Mutating a minibinder against the phosphatase NudJ

The target is the phosphatase NudJ from Neiella, and the sequence used here may be just one domain of it. The binding site is mainly a loop rich in leucine, isoleucine and proline, with a serine and a helix-borne histidine alongside.

Target sequence: MTERYRPNTTVAWVIESPEGFLFVEENIHGNMQFNQPAGHIEAGETLIEAAKRELHEETSLQLEPEGLVGIYQFPNQSGKVVYLRFCFYAKLAESPALLPIDPAIHACHWLSRDDIAKRSLRSQFVLTCTDDYIAGKRFSLDLLHCQLH

Starting binder, 67 residues: GRRQAEALAAEAKAELAARRADPGASKKTTRLIALLIEVVEEQIRKGNLKPRVVNHLQRVGRRLFAQ

Modelled complex:
Amino acid sequence: MTERYRPNTTVAWVIESPEGFLFVEENIHGNMQFNQPAGHIEAGETLIEAAKRELHEETSLQLEPEGLVGIYQFPNQSGKVVYLRFCFYAKLAESPALLPIDPAIHACHWLSRDDIAKRSLRSQFVLTCTDDYIAGKRFSLDLLHCQLH
Amino acid sequence: GRRQAEALAAEAKAELAARRADPGASKKTTRLIALLIEVVEEQIRKGNLKPRVVNHLQRVGRRLFAQ
């Protein structure tokens, strides 16, 4: 019997502040690439718990998500891995200081949509999630029913 | 480990105090040094003192203190 297919389930954030959108910069084999704060869920976590953990680890922020921008399914560059991304959002009245705790994160930035479009991006979904948020795609967290018992 | 993290927190606290006393100091950099102290103390409290994490925070601190 073969193993059951398991997509890579991830969480991500579009976070807006007066100074722009929150992005993280990561060194991938000598190349700096920009993404939203994002990462895989871990065993025993709800989606919201994973989102809060990844945000804190990558930026030092501790936020409650306000809703979802969307749920996105897409392959990685090789086509061998499929991501299932739950993208959350928050809108901040002020632009807090950002500091990465995770050694994989080189730096954190507040950037405009137009500024991020000029950078090397981890995937096309960095812009897609941001543009969906700007277009007003926002869904209630009430669609999430998380019991791990 | 723990001694390295405690030394970083102490260094950052001294740096913060010096910058708060200096009207010419960058307010943005000063806020980032304050945040570094909070983060380092949080990692000490959690006991999450892996060398990769502590060395990373030390490099962040060195960059901030040079500004």
């Amino acid at each position: 019997m073969t193993e059951r297919y398991r997509p890579n389930t991830t969480v991500a954030w579009v976070i807006e502040s007066p100074e722009g959108f929150l992005f993280v910069e990561e060194n991938i084999h000598g190349n700096m690439q920009f993404n939203q704060p994002a990462g895989h869920i871990e065993a025993g976590e709800t989606l919201i718990e994973a989102a809060k953990r990844e945000l804190h680890e990558e930026t030092s922020l501790q936020l409650e998500p306000e809703g979802l921008v969307g749920i996105y399914q897409f392959p990685n560059q090789s086509g061998k891995v499929v991501y299932l991304r739950f993208c959350f959002y928050a809108k901040l009245a002020e632009s807090p200081a950002l500091l990465p705790i995770d050694p994989a994160i080189h730096a954190c930035h507040w950037l405009s949509r137009d500024d991020i479009a000029k950078r090397s991006l981890r995937s096309q979904f960095v812009l897609t999630c941001t543009d969906d948020y700007i277009a007003g795609k926002r869904f209630s967290l009430d669609l999430l029913h998380c019991q791990l018992h | 480990g723990r001694r390295q993290a405690e030394a970083l927190a102490a260094e950052a606290k001294a740096e913060l105090a010096a910058r708060r006393a200096d009207p010419g100091a960058s307010k943005k950099t000063t806020r980032l040094i304050a945040l570094l102290i909070e983060v380092v103390e949080e990692q000490i409290r959690k006991g999450n003192l892996k060398p990769r994490v502590v060395n990373h925070l030390q490099r962040v601190g060195r960059r901030l203190f040079a500004q």

Helix 2 of the binder lays L32, L35, L36, V39 and Q43 along the target loop from A97 to I101, while helix 3 brings V53, H56 and V60 against the stretch from L99 to P103. Both chains have a histidine at position 56: binder H56 hydrogen-bonds to the backbone of target P100, and target H56 to binder E42.

Each round makes one or more mutations in the current lead, the best binder design so far. All structures and binding effects here are computational estimates, and only experiments could confirm them.

1. What happens when L32F puts an aromatic ring on helix 2? The mutation is predicted to diminish binding sharply. The leucine rests against target A97, whereas the phenylalanine variant cannot be placed reliably on the target. The ring may be too bulky for this end of the loop.

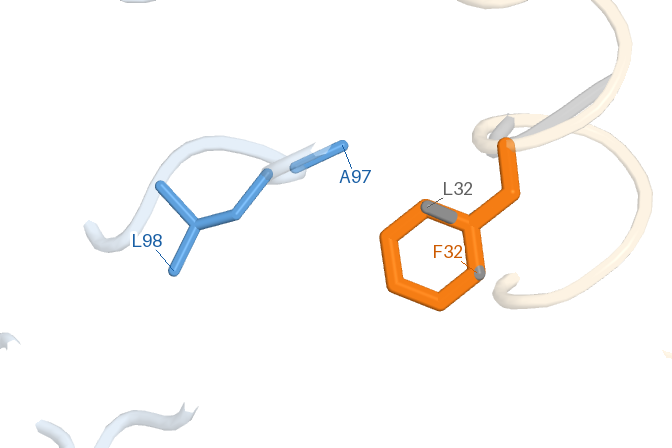
L32F is overlaid on the earlier pose beside target A97 and L98, with the old side chain gray, the new one orange and target residues blue. Throughout, dashed lines are the polar contacts of just the one model drawn; the text follows the consensus of the predictions, so the two can differ.

2. Can methionine stand in for leucine in L35M? The variant is a far poorer predicted binder. Binder L35 nestles against target S60, A97, L98 and L99, and with methionine no dependable binding arrangement emerges. Both residues are hydrophobic, which suggests that leucine's branched shape matters here.

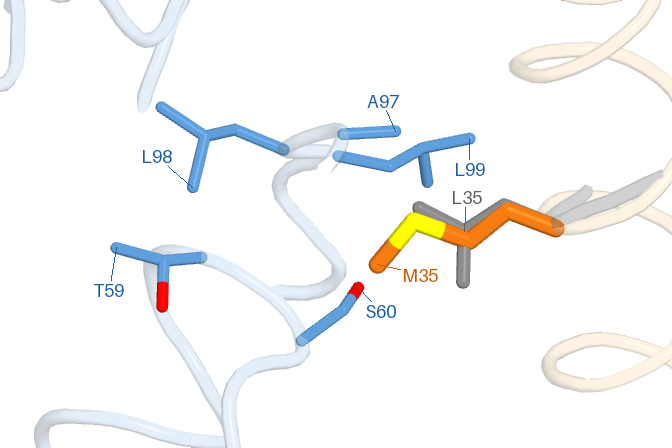
L35M is laid onto the earlier pose among target T59, S60, A97, L98 and L99.

3. How does L35T/R52E, with one mutation on each interface helix, fare? It is much less likely to bind, by the model. Threonine is shorter and more polar than the leucine that fits against the target loop, and glutamate reverses the charge of an arginine that only grazes target P103. The variant has no clear placement, and the two effects cannot be separated.

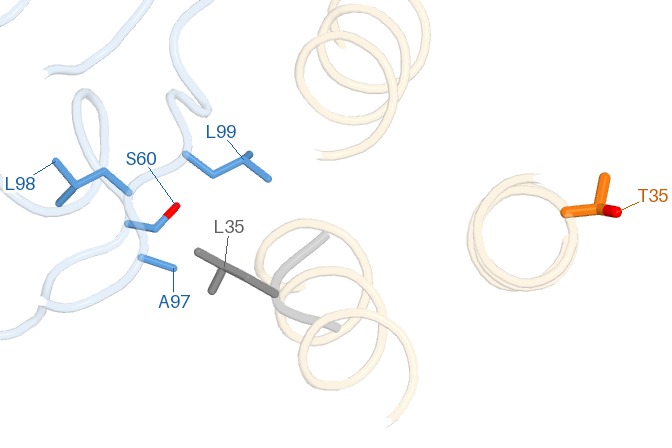
L35T is superimposed on the earlier pose with target S60, A97, L98 and L99.

4. What comes of shortening two side chains with K46S/H56A? The pair is predicted to diminish binding greatly. Binder K46 only brushes target H56, but binder H56 lies against target P100, I101 and P103 and hydrogen-bonds to the P100 backbone. Alanine can replace neither the ring nor its bond, so it is the likelier reason the variant finds no convincing fit, though it is not tested alone.

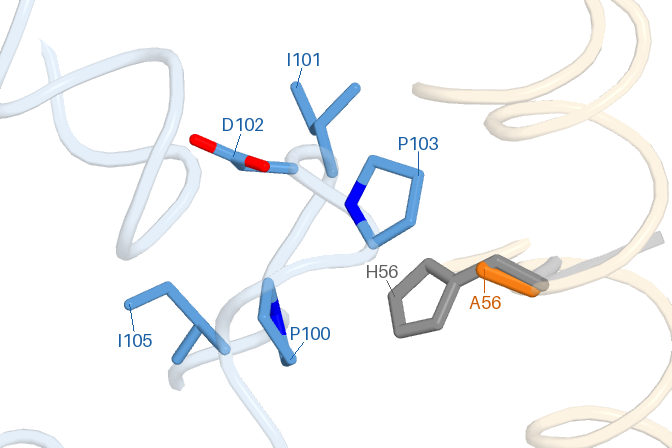
Binder mutation H56A is overlaid on the earlier pose near target P100, I101, D102, P103 and I105.

5. Does a longer, polar side chain suit helix 3 in V60Q? Yes, it is predicted to boost binding. Valine touches only target L99. Glutamine keeps that contact, adds target P100 and hydrogen-bonds to the backbone of target H106. Its carbon stem apparently does the valine's job while its amide reaches a new partner. V60Q is carried forward in the current lead.

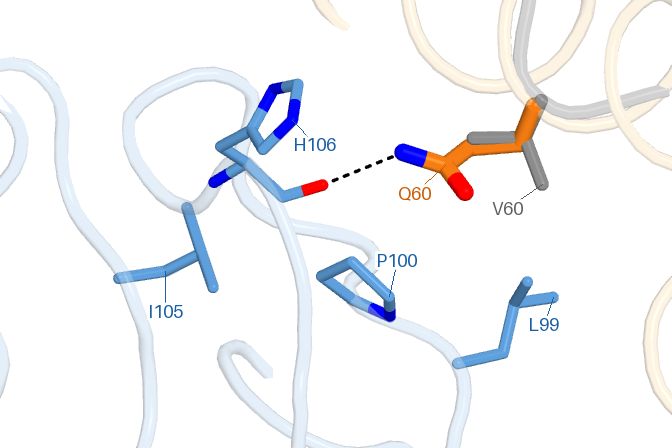
V60Q is shown with target L99, P100, I105 and H106.

6. What does L35F/E42S do on helix 2? It makes a much poorer predicted binder. Phenylalanine meets the same target residues as leucine, S60 and A97 through L99, but serine gives up the hydrogen bond from binder E42 to target H56. The lost bond, an awkward fit of the ring, or both could be responsible.

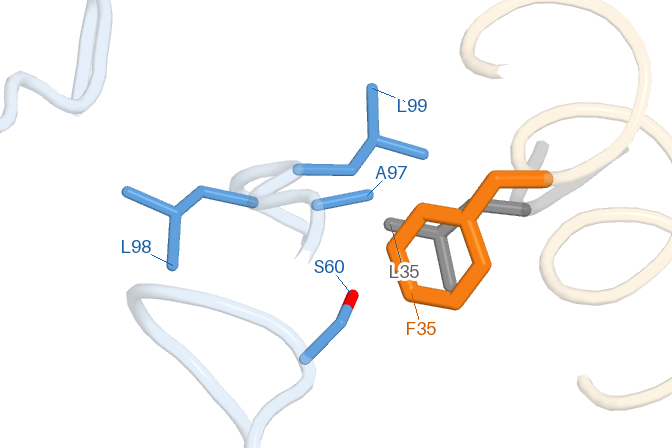
L35F appears beside target S60, A97, L98 and L99.

7. What if R52V trades a long, charged side chain for a short, hydrophobic one? By the model, the design is far less likely to bind. In the current lead, R52 on helix 3 leans on target P103, while valine makes no lasting contact. The binder also shifts, and its E42 loses the hydrogen bond to target H56. The arginine's reach may help hold the whole binder in position.

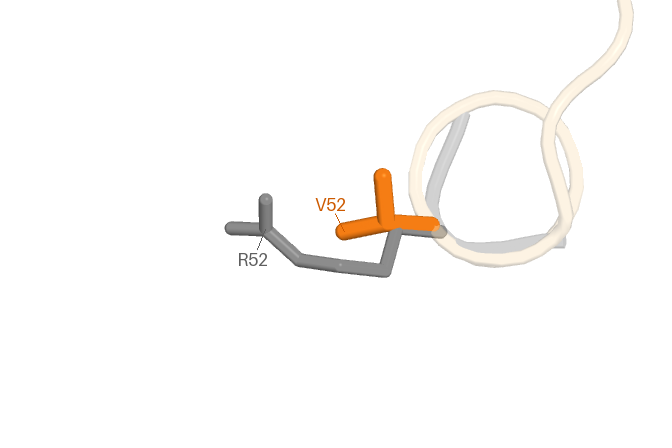
R52V is shown with the old binder laid onto the new pose and no target residue close enough to draw.

8. How do the polar exchanges of E42H/R63K turn out? They are predicted to diminish binding. Histidine merely brushes target H56, where glutamate makes a hydrogen bond, and lysine loses the arginine's bond to the target H106 backbone. Binder Q60 also switches its backbone partner from target H106 to P100, and binder H56 stops packing against P100. Keeping a positive charge at position 63 does not seem enough to preserve this network, although either mutation could contribute.

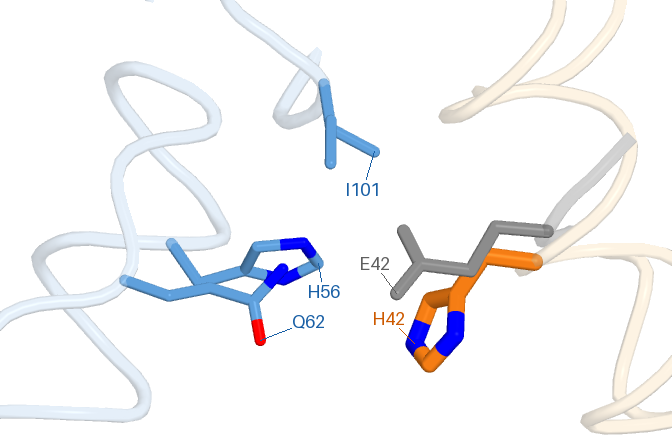
E42H is drawn with target H56, Q62 and I101.

9. What is the effect of V39L/K46E on helix 2? The result is a poorer predicted binder. Leucine keeps the valine's contacts with target L99 and I101 and adds S60. Glutamate loses the lysine's faint touch on target H56, and binder R52 comes away from target P103. The larger leucine may nudge the binder out of place, but the charge reversal could matter too.

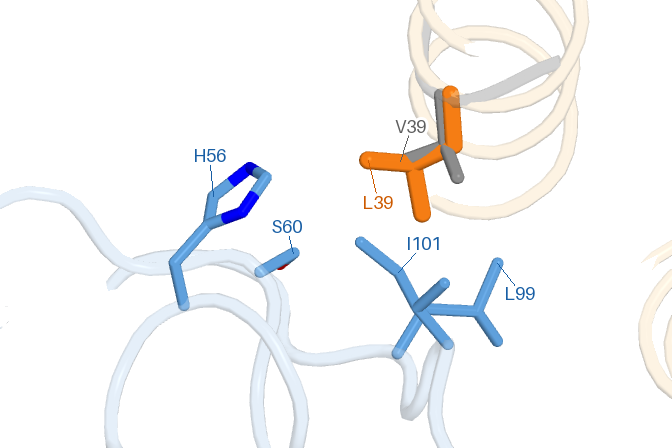
V39L is shown among target H56, S60, L99 and I101.

10. Can helix 3 carry its arginine one turn earlier, as in Q60R/R63N? This variant is much less likely to bind, by the model. Binder Q60 and R63 both hydrogen-bond to the backbone of target H106, and Q60 also lies against target L99 and P100. After the exchange no trustworthy complex emerges. An amide and an arginine are still present, so their position and reach probably count.

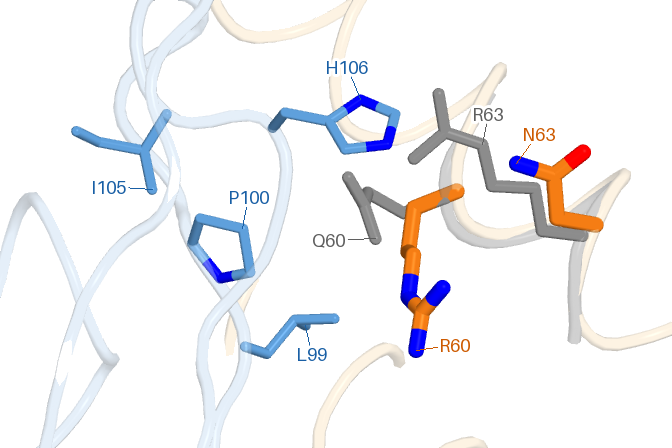
Q60R/R63N is overlaid on the earlier pose with target L99, P100, I105 and H106.

11. How does the middle of helix 2 take a tyrosine in V39Y? The mutation is predicted to diminish binding severely. Valine sits against target L99 and I101, and the tyrosine variant has no well-defined place on the target. A large ring probably cannot fit between the helix and the loop.

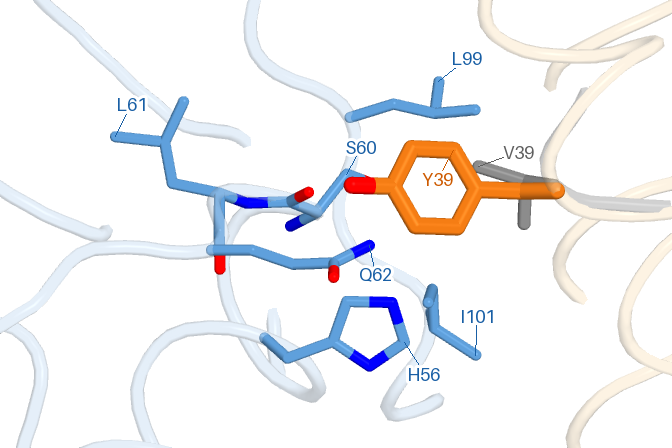
V39Y is laid onto the earlier pose near target H56, S60, L61, Q62, L99 and I101.

12. What happens when Q43L offers target I101 a hydrophobic neighbor? The design becomes a far poorer predicted binder. Glutamine packs against I101, but leucine makes no steady contact, and the bond from binder E42 to target H56 disappears as well. Glutamine's extra reach may matter more here than a match in hydrophobicity.

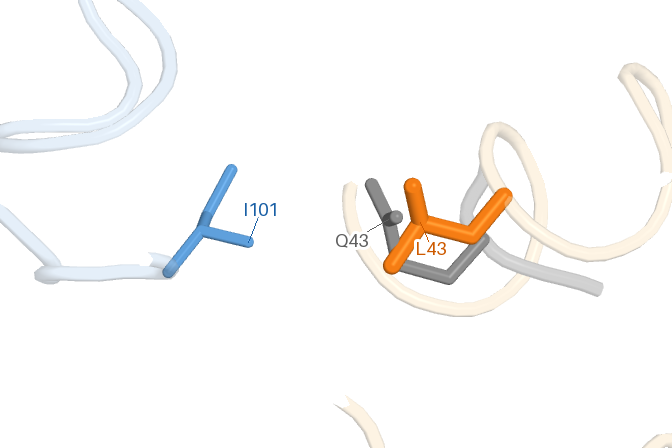
Q43L is shown next to target I101.

13. What does a positive charge do in L35K? It leaves the design less likely to bind, by the model. Lysine retains target A97 but loses the leucine's contacts with S60, L98 and L99, plausibly because its charged tip prefers water. The penalty is milder than for methionine in round 2, but the two are compared with different leads.

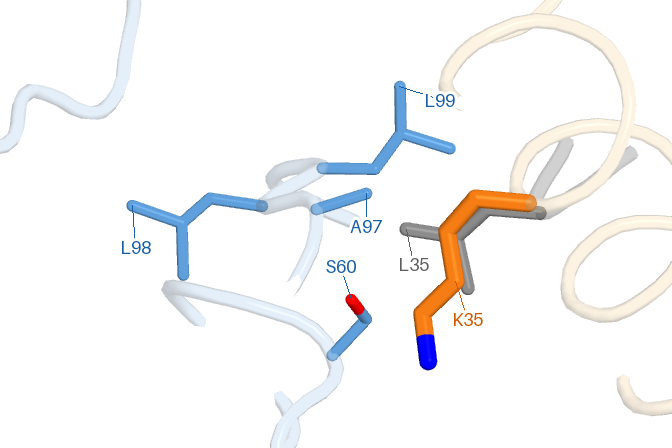
L35K is drawn alongside target S60, A97, L98 and L99.

14. How does helix 3 respond to the polar mutation L57Q? A large drop in binding is predicted. Binder L57 only skims target P100 and I101, yet the glutamine variant cannot be positioned with any certainty. Such light contacts do not explain the result; the leucine may instead support the packing of the binder's own helices.

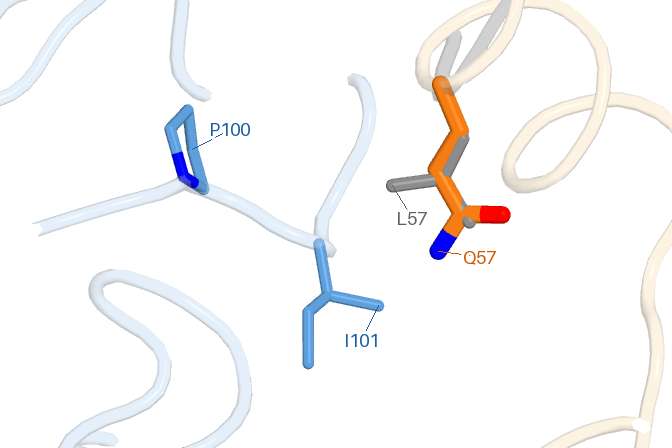
L57Q is superimposed on the earlier pose beside target P100 and I101.

15. What does the combination L35M/R63T give? It gives a much poorer predicted binder. Methionine here touches the same target residues as leucine, but threonine loses the arginine's bond to the target H106 backbone, and binder Q60 loses its own. As in round 8, the two bonds vanish together, suggesting that R63 steadies Q60. Methionine may share the blame, given round 2.

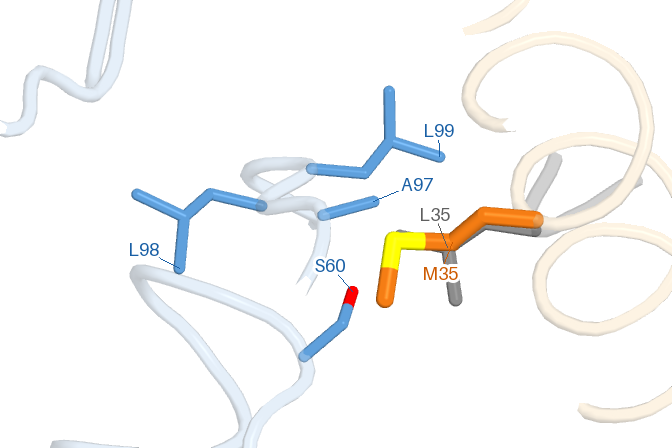
L35M is shown with target S60, A97, L98 and L99.

16. What follows from K27P/R59E, a proline on helix 2 and a charge reversal on helix 3? Together they are predicted to boost binding. Neither position is in steady contact with the target before or after, so contacts offer no explanation. Proline might stiffen the start of its helix, or the lower positive charge might help, but neither mutation is isolated. Both join V60Q in the current lead.

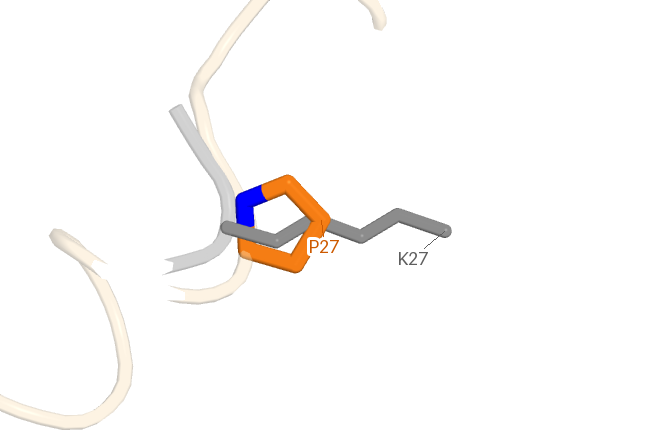
K27P is shown with no target residue near enough to draw.

17. What if Q60V now restores the original valine? The reverted design is less likely to bind, by the model. Valine keeps target L99 but gives up the contact with P100 and the hydrogen bond to the H106 backbone. This mirrors round 5 and supports the idea that glutamine's length and amide are useful here.

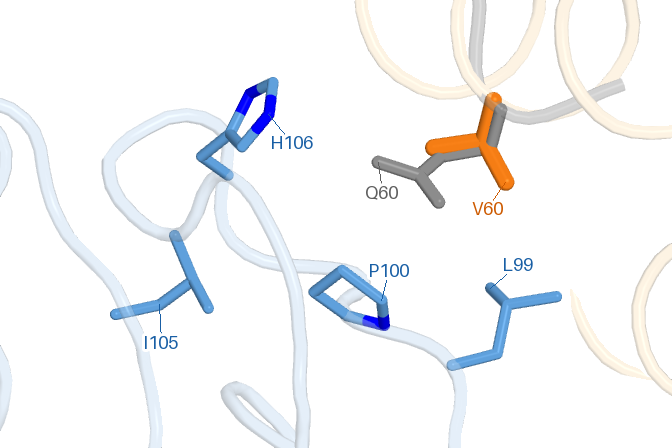
Q60V appears with target L99, P100, I105 and H106.

18. Does it matter if E42D shortens the side chain while keeping its charge? It does, as the mutation is predicted to diminish binding. Glutamate hydrogen-bonds to target H56, whereas aspartate, one carbon shorter, hardly reaches it. Binder H56 gains a bond to the backbone of target I105, but this apparently does not compensate.

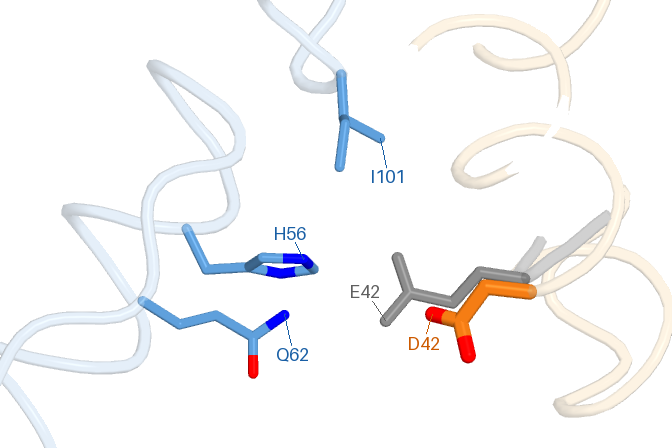
E42D is drawn near target H56, Q62 and I101.

19. What does trimming a leucine with L32A do? It yields a better predicted binder. Leucine rests on target A97, while alanine only just touches it, so added packing at this position is not the cause. Together with phenylalanine in round 1, this suggests that less bulk lets helix 2 settle more comfortably along the loop. L32A is kept in the current lead.

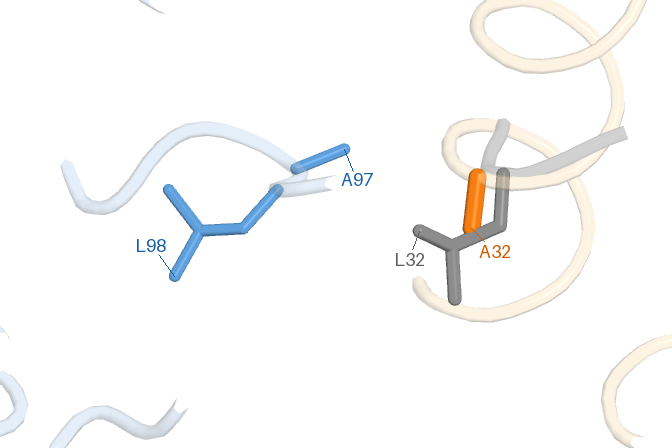
L32A is shown beside target A97 and L98.

The best design overall is the one from round 19. It carries K27P/L32A/R59E/V60Q, is a far better predicted binder than the start, and has a confidently modelled interface.

Final sequence: GRRQAEALAAEAKAELAARRADPGASPKTTRAIALLIEVVEEQIRKGNLKPRVVNHLQEQGRRLFAQ

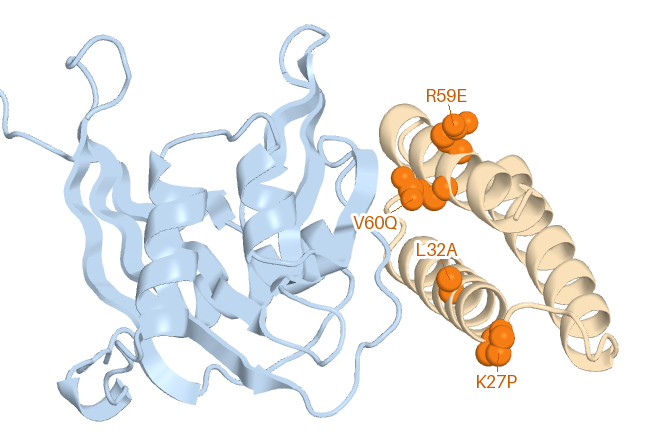
The whole final complex is shown with the target pale blue, the binder pale orange and the side chains that differ from the start as orange spheres.

The predictions favor compact hydrophobic side chains on binder helix 2, with L35, L36 and V39 gathered around target L99. They favor a small residue at binder position 32 and glutamine at 43, against target I101. In the final complex, binder K28 also forms a salt bridge with target E19. Glutamate is the best residue tried at binder position 42, although its hydrogen bond to target H56 is not among the final contacts.

On helix 3, the predictions favor side chains that can lie along the loop or hydrogen-bond to its backbone. Binder H56 bonds to target P100, binder Q60 and R63 reach target H106, and binder R52 and V53 cover target P103. Binder L57 is worth keeping despite its slight contact, and P27 and E59 are favored as a pair. The predictions argue against aromatic rings at binder positions 32 and 39, any of the tested replacements for L35, leucine at 43, and shortening the polar side chains at 42, 52, 56, 60 and 63, though some of that evidence comes only from paired mutations.